# A nanobody against CbiX, replacement by replacement

The nanobody covered a patch of helices and neighboring loops on CbiX, a cobalamin (vitamin B12) biosynthesis protein from Pseudomonadota. The helices offered aliphatic side chains interspersed with acidic ones, and the loops also mixed hydrophobic and charged groups. All structures and changes in binding described here were predicted by computer, and none was measured at the bench.

Target sequence: MSSTQKKAVVLFGHGARDPQWAEPMKRLQSILIGQLPNVQVELAFLELMAPSLPDTVDCMAQGGVTHIQVVPIFFGRGGHLKNDFPVIMAELKARHPGLNIEATSAVGQWDAVWQAIANEIVQQV

Starting nanobody: QLQLVETGGGLVKPGGSLRLSCVVSGFSVRIYAMAWVRQAPGKELEWVSSIFAITGTIYYEDSVKGRFTISTDNAKNTLYLQMSSLKPEDTAVYYCARAMAPGPDSTYTHWGQGTQVTVSS

Folding the sequences together gives this model.
Amino acid sequence: MSSTQKKAVVLFGHGARDPQWAEPMKRLQSILIGQLPNVQVELAFLELMAPSLPDTVDCMAQGGVTHIQVVPIFFGRGGHLKNDFPVIMAELKARHPGLNIEATSAVGQWDAVWQAIANEIVQQV
Amino acid sequence: QLQLVETGGGLVKPGGSLRLSCVVSGFSVRIYAMAWVRQAPGKELEWVSSIFAITGTIYYEDSVKGRFTISTDNAKNTLYLQMSSLKPEDTAVYYCARAMAPGPDSTYTHWGQGTQVTVSS
């Protein structure tokens, strides 16, 4: 047990003006809070919804978080994830040099996610 | 320490142009939503324009569309408002602000001191 490590997961989505866009991400957050009792789990958005990823990371760093895993909740690797996300991550690492901030691949790249979706589809036919 | 410093205000005749600048230190204008907000004499704060440079998202208040252009120079960490076809009703103190989201209904976390724009017939 490290007394110097405070871990967080950021569920990162595109966002939309309609606040209902975030409801599936809030469901995932609730599940993860139950499974990761010593890890702070937050939502962040690329645009159109608060909070943004940079604002979220700034707040967590001020709150003493030392390790952040960013999980992009995207099915595709469209232009934002391909072009904008790496720039945002690089600037946040530069702004917070003592912070361990990393990202997984987007959930759409995970074979287990696609297997779960396929299993549900099979049950529907 | 975060700082936003506006310059470029002044007195201009109707139909004239001004370019406002906001030099930012302590954070990158590229990855945060940025806005221009103005306050006319005796009036409430009015949102003017927003930019989220990393995604290219830009919004304008209806009365300034086609006359004002918001932009950033990311290398200089500077936000701009190019104003043209200025009208007496554009007279206000103009503030640079960091916003939680682009658009008219945002919350602003950091503010500059403001720069006076006066359009006098």

At the outset, CDR1 lay against the target's helices, CDR2 reached from the target's V87 and I88 to the loop bearing E47, and CDR3 met the target's A50, D55 and D58. Each mutant was built on and compared with the best design so far, called the template. Numbering runs sequentially along each chain and follows no antibody scheme.

## T107I

The binder's T107, in CDR3, had no lasting contact with the target. With isoleucine there, the mutant came out about level in the prediction, and the template was kept. The new side chain found no steady partner either, which probably explains why losing the hydroxyl mattered so little.

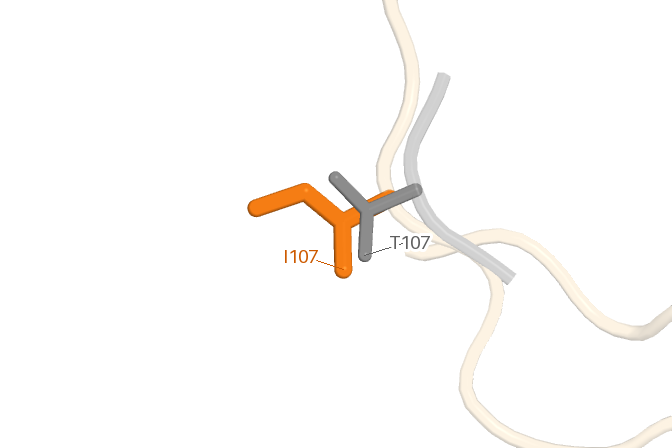
T107I, with the old side chain gray and the new one orange; target residues, blue in close-ups, are too distant to appear here. Each close-up shows one of several predicted models, with close polar atoms joined by dashes; the discussion ignores those that don't recur across predictions.

## G26S and R98F

In CDR1, the backbone of G26 hydrogen-bonded to the target's R95. In CDR3, R98 formed salt bridges with the target's D55 and D58, while lying near the like charge of R95. Serine and phenylalanine together put the mutant far behind in the prediction, with no reliable placement on the target. A phenyl ring cannot compensate the aspartates' charge, and serine allows fewer backbone conformations than glycine, so either replacement could have contributed.

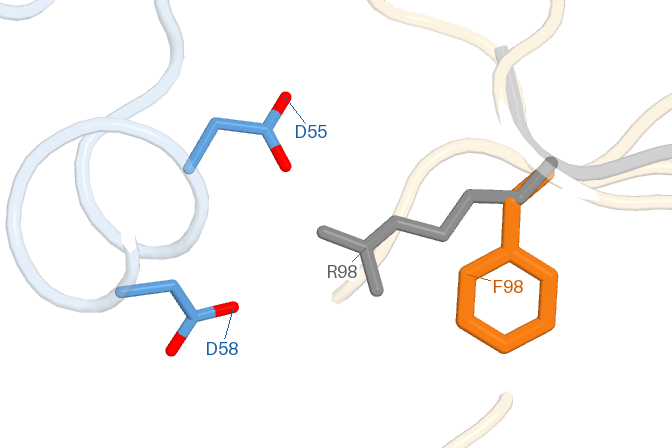
R98F beside the target's D55 and D58.

## T55R

The binder's T55, in CDR2, nestled against the target's L46, E47 and H80 and hydrogen-bonded to E47. Arginine came out far behind in the prediction. No trustworthy arrangement of the complex emerged, but a long side chain may have been hard to accommodate in threonine's place, even with acids nearby.

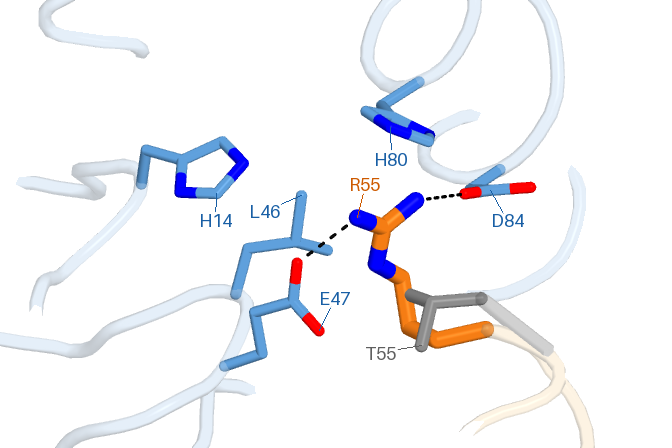
T55R among the target's H14, L46, E47, H80 and D84.

## A101T

A101 in CDR3 made no consistent contact with CbiX. Its replacement by threonine came out ahead in the prediction and became the template. T101 rested against the target's M49 and A50, suggesting that a modestly larger side chain had bridged a gap to this loop.

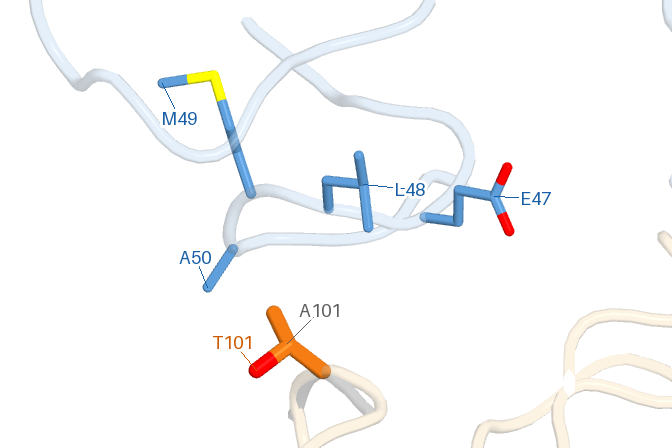
A101T alongside the target's E47, L48, M49 and A50.

## G103L

Further along CDR3, G103 also lacked a steady partner. The prediction placed the leucine mutant ahead, and L103 was carried forward with T101. It lay against the target's R17 and L48. Leucine can pack with both another leucine and the aliphatic stem of an arginine, so added nonpolar contact was the likely benefit.

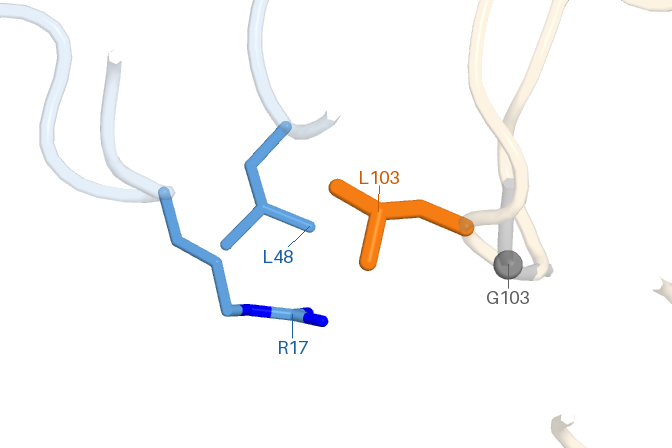
G103L with the target's R17 and L48.

## P102H

Between those CDR3 positions, P102 only grazed the target's E47. Histidine in its place came out behind in the prediction. H102 made fuller contact with E47, but the binder's L103 lost its packing against the target's R17. Proline restricts the backbone, and its value may have lain in shaping the loop for its neighbors.

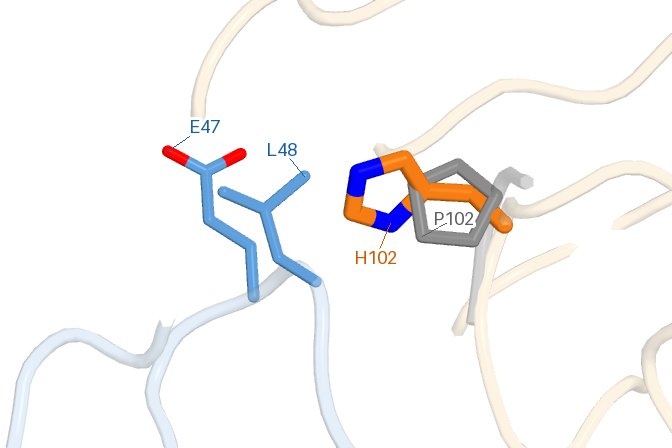
P102H near the target's E47 and L48.

## I31M

I31 in CDR1 sat among the target's P54, I88, E91 and L92. Exchanging it for methionine left the mutant far behind in the prediction. M31 touched the same residues, yet other interactions disappeared: a hydrogen bond that the template's Y32 made to target R95, the packing of binder I54 against target D84, and the salt bridge from binder R98 to target D58. The compact, beta-branched isoleucine may have seated the surrounding interface in a way that flexible methionine could not.

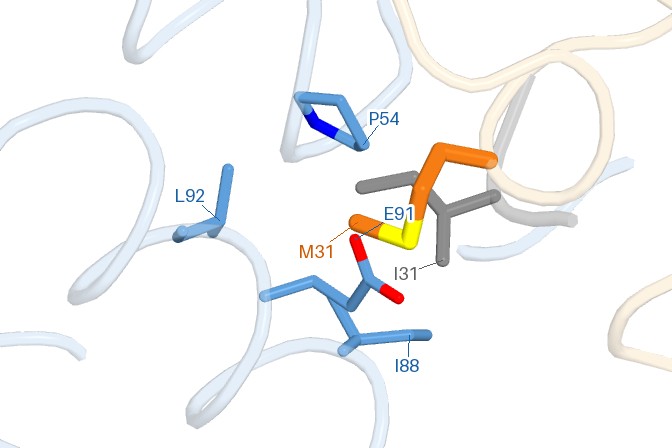
I31M amid the target's P54, I88, E91 and L92.

## I54K and T55Y

In CDR2, I54 leaned on the target's D84, V87 and I88, while T55 met the target's L46, E47 and H80. The mutant carrying lysine and tyrosine came out far behind in the prediction and could not be positioned with confidence. A charge facing aliphatic residues and a bulky ring in threonine's place were both plausible liabilities, but their effects could not be separated.

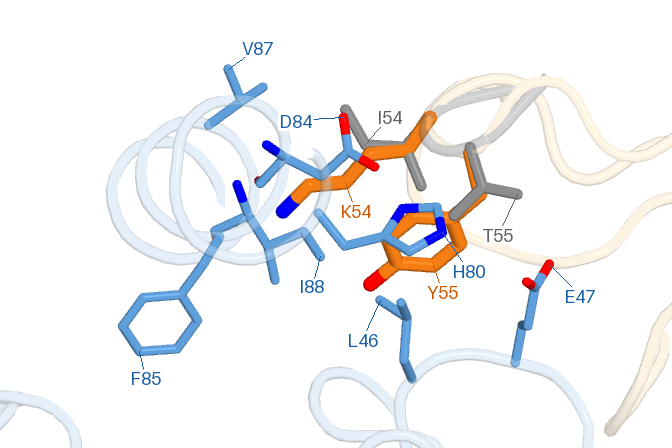
I54K and T55Y laid onto the template's pose, with the target's L46, E47, H80, D84, F85, V87 and I88.

## I31L and I54L

Leucine replaced both the binder's I31, which touched the target's P54, I88, E91 and L92, and its I54, which touched the target's D84, V87 and I88. In the prediction, this pair finished far behind.

L54 kept its predecessor's partners, whereas L31 retained only E91. The binder also lost the hydrogen bond from S28 to target E91 and the salt bridge from R98 to target D58, although T101 gained contact with target L48. The pattern pointed to position 31, where moving a methyl branch may have spoiled the fit, but neither replacement was tested alone.

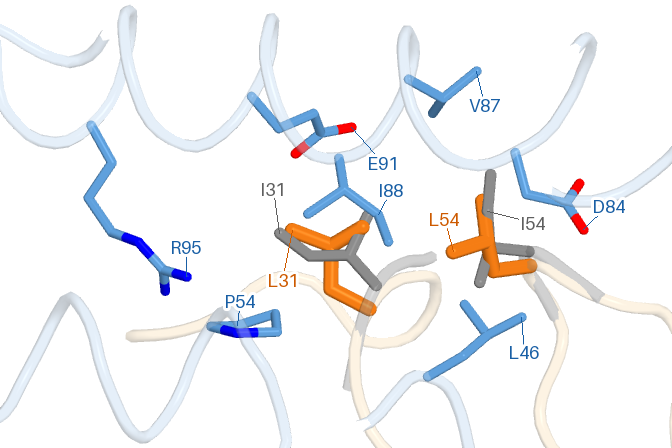
I31L and I54L with the target's L46, P54, D84, V87, I88, E91 and R95.

## T101W

The template's T101, lying against the target's M49 and A50, was changed to tryptophan. This mutant fell far behind in the prediction, and its position on CbiX was uncertain. Taken with alanine and threonine, the result suggested room for a small branched side chain but too little for an indole.

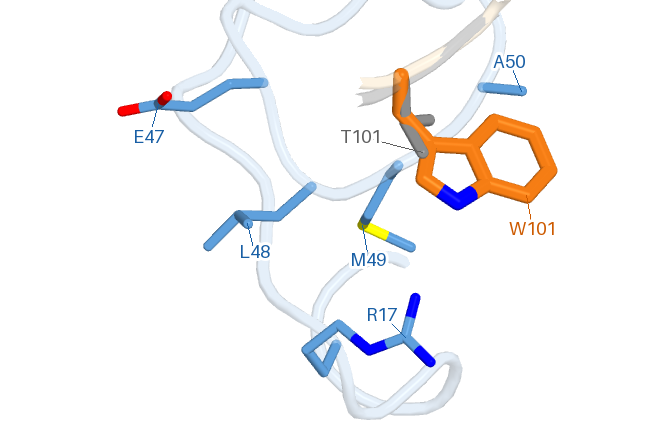
T101W beside the target's R17, E47, L48, M49 and A50.

## T55R with T101 and L103 in place

Arginine again replaced the binder's T55, which still contacted the target's L46, E47 and H80. It came out behind in the prediction, though by less than on the starting design. This time the complex was interpretable: R55 kept those neighbors, formed salt bridges with the target's E47 and D84, and hydrogen-bonded to H80. These contacts did not explain the setback. Confining and desolvating an arginine may have cost more than they returned.

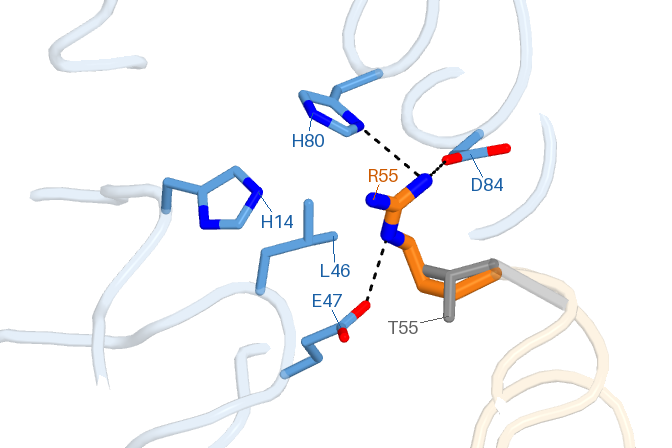
T55R surrounded by the target's H14, L46, E47, H80 and D84.

## P102T

P102 in CDR3, with its glancing contact to the target's E47, was next replaced by threonine. The prediction put this mutant behind the template. T102 merely brushed the target's L48, and the binder's Y59 gained packing against that same leucine. As with histidine, the loss of proline's backbone restraint was a plausible cause.

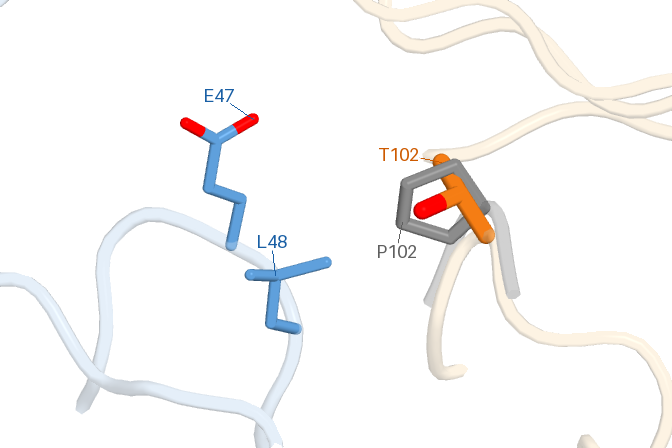
P102T next to the target's E47 and L48.

## R30M

R30 in CDR1 lay across the target's V87 and formed a salt bridge with its E91. With methionine, the design came out behind in the prediction. M30 touched both residues but could not pair with the charge, and the binder's S28 lost its hydrogen bond to E91. The glutamate was probably left short of polar partners.

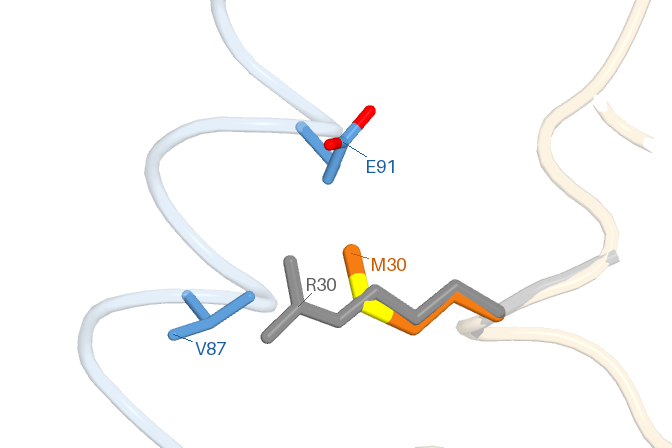
R30M with the target's V87 and E91.

## R30Y

Tyrosine was then tried in place of the same arginine, the partner of the target's V87 and E91. It landed far behind in the prediction, without a dependable model of the complex. Like methionine it lacked the positive charge, and its rigid ring may also have fitted poorly against the helix.

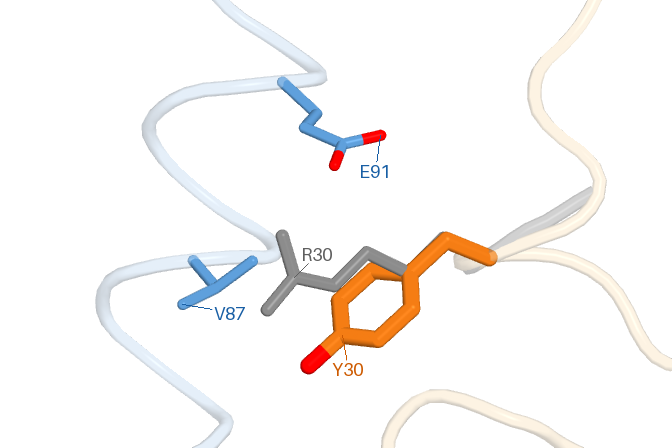
R30Y laid onto the template's pose, beside the target's V87 and E91.

## Y32A

Y32 in CDR1 packed against the target's P54 and D55 and hydrogen-bonded to its D58 and R95. Trimming it to alanine sent the mutant far behind in the prediction. A32 made no stable contact, and the nanobody shifted on the target. The binder's R98 was no longer near the target's R95, but any relief of repulsion apparently fell well short of replacing the ring and its hydroxyl.

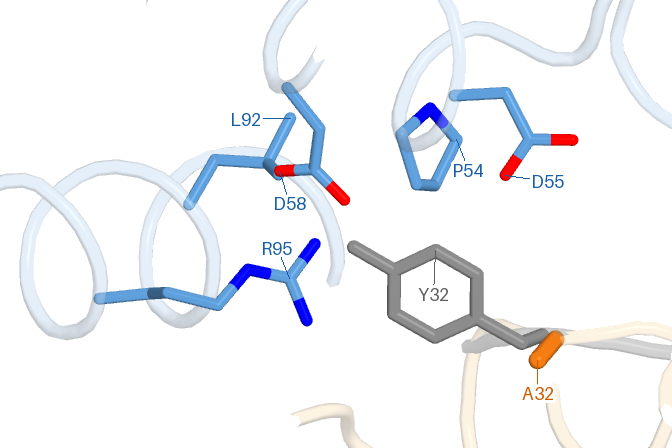
Y32A with the target's P54, D55, D58, L92 and R95.

## I54F

The binder's I54, resting on the target's D84, V87 and I88, became phenylalanine. The mutant came out far behind in the prediction, and no convincing binding mode was found. Since both residues are hydrophobic, the size and flat shape of the ring were the likelier problem.

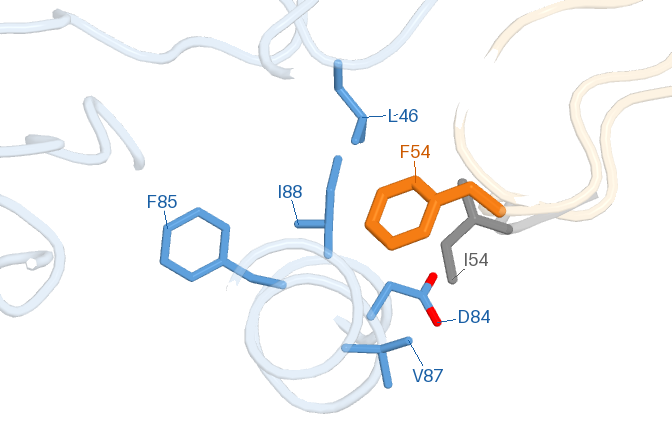
I54F facing the target's L46, D84, F85, V87 and I88.

## I54L and R98K

Leucine replaced the binder's I54 against the target's D84, V87 and I88, and lysine replaced R98, which paired with the target's D55 and D58 close to R95. Together they came out ahead in the prediction, and both were kept.

L54 preserved the same packing partners. K98 retained the salt bridge to D55, gave up the one to D58, and no longer sat close to R95. Reduced repulsion or a better aliphatic fit could have helped, but neither replacement could be credited alone. Leucine's acceptability here also strengthened the suspicion that I31L had harmed the earlier double mutant.

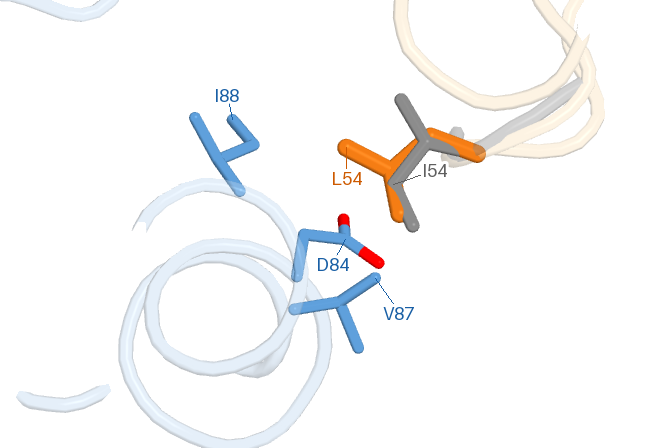
I54L against the target's D84, V87 and I88.

## A101T, G103L, I54L and R98K together

The best design of the series carried these four replacements and came out far ahead of the start in the prediction, with a confidently modelled interface.

Final nanobody: QLQLVETGGGLVKPGGSLRLSCVVSGFSVRIYAMAWVRQAPGKELEWVSSIFALTGTIYYEDSVKGRFTISTDNAKNTLYLQMSSLKPEDTAVYYCAKAMTPLPDSTYTHWGQGTQVTVSS

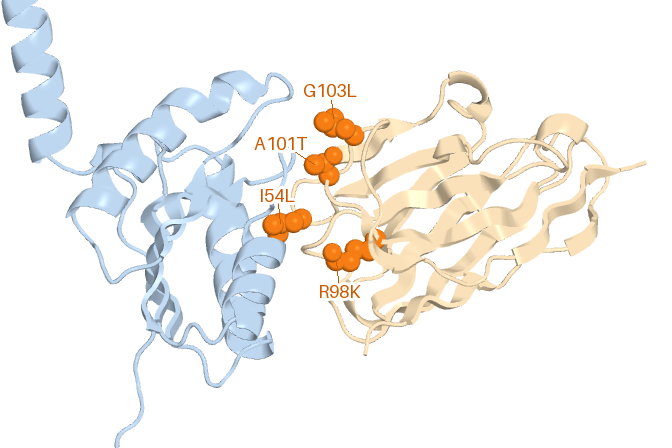
The whole final complex, with the target pale blue, the binder pale orange and the side chains that differ from the start as orange spheres.

Along the target's helices, the predictions favored closely fitting side chains with polar support. In CDR1 that meant isoleucine at 31 against the target's P54 and L92, tyrosine at 32 bonding to its D58 and R95, and arginine at 30 joining the binder's S28 at target E91. Binder position 54 suited isoleucine or leucine against the target's V87 and I88. Position 98 was positively charged near target D55 in every template, and the best combination paired lysine there with L54.

At the target's loops, the predictions favored a small polar threonine at binder position 55, which engaged target E47 along with the binder's unvaried F52 and T57. CDR3 did best with threonine at 101 against the target's M49 and A50, proline at 102, and leucine at 103 reaching the target's R17 and L48.

For predicted binding, the replacements to avoid were aromatic rings at binder positions 30, 54 and 101, arginine at 55, and anything that removed the charge of R30, the ring of Y32 or the restraint of P102. At position 31, even a conservative hydrophobic exchange was strongly disfavored.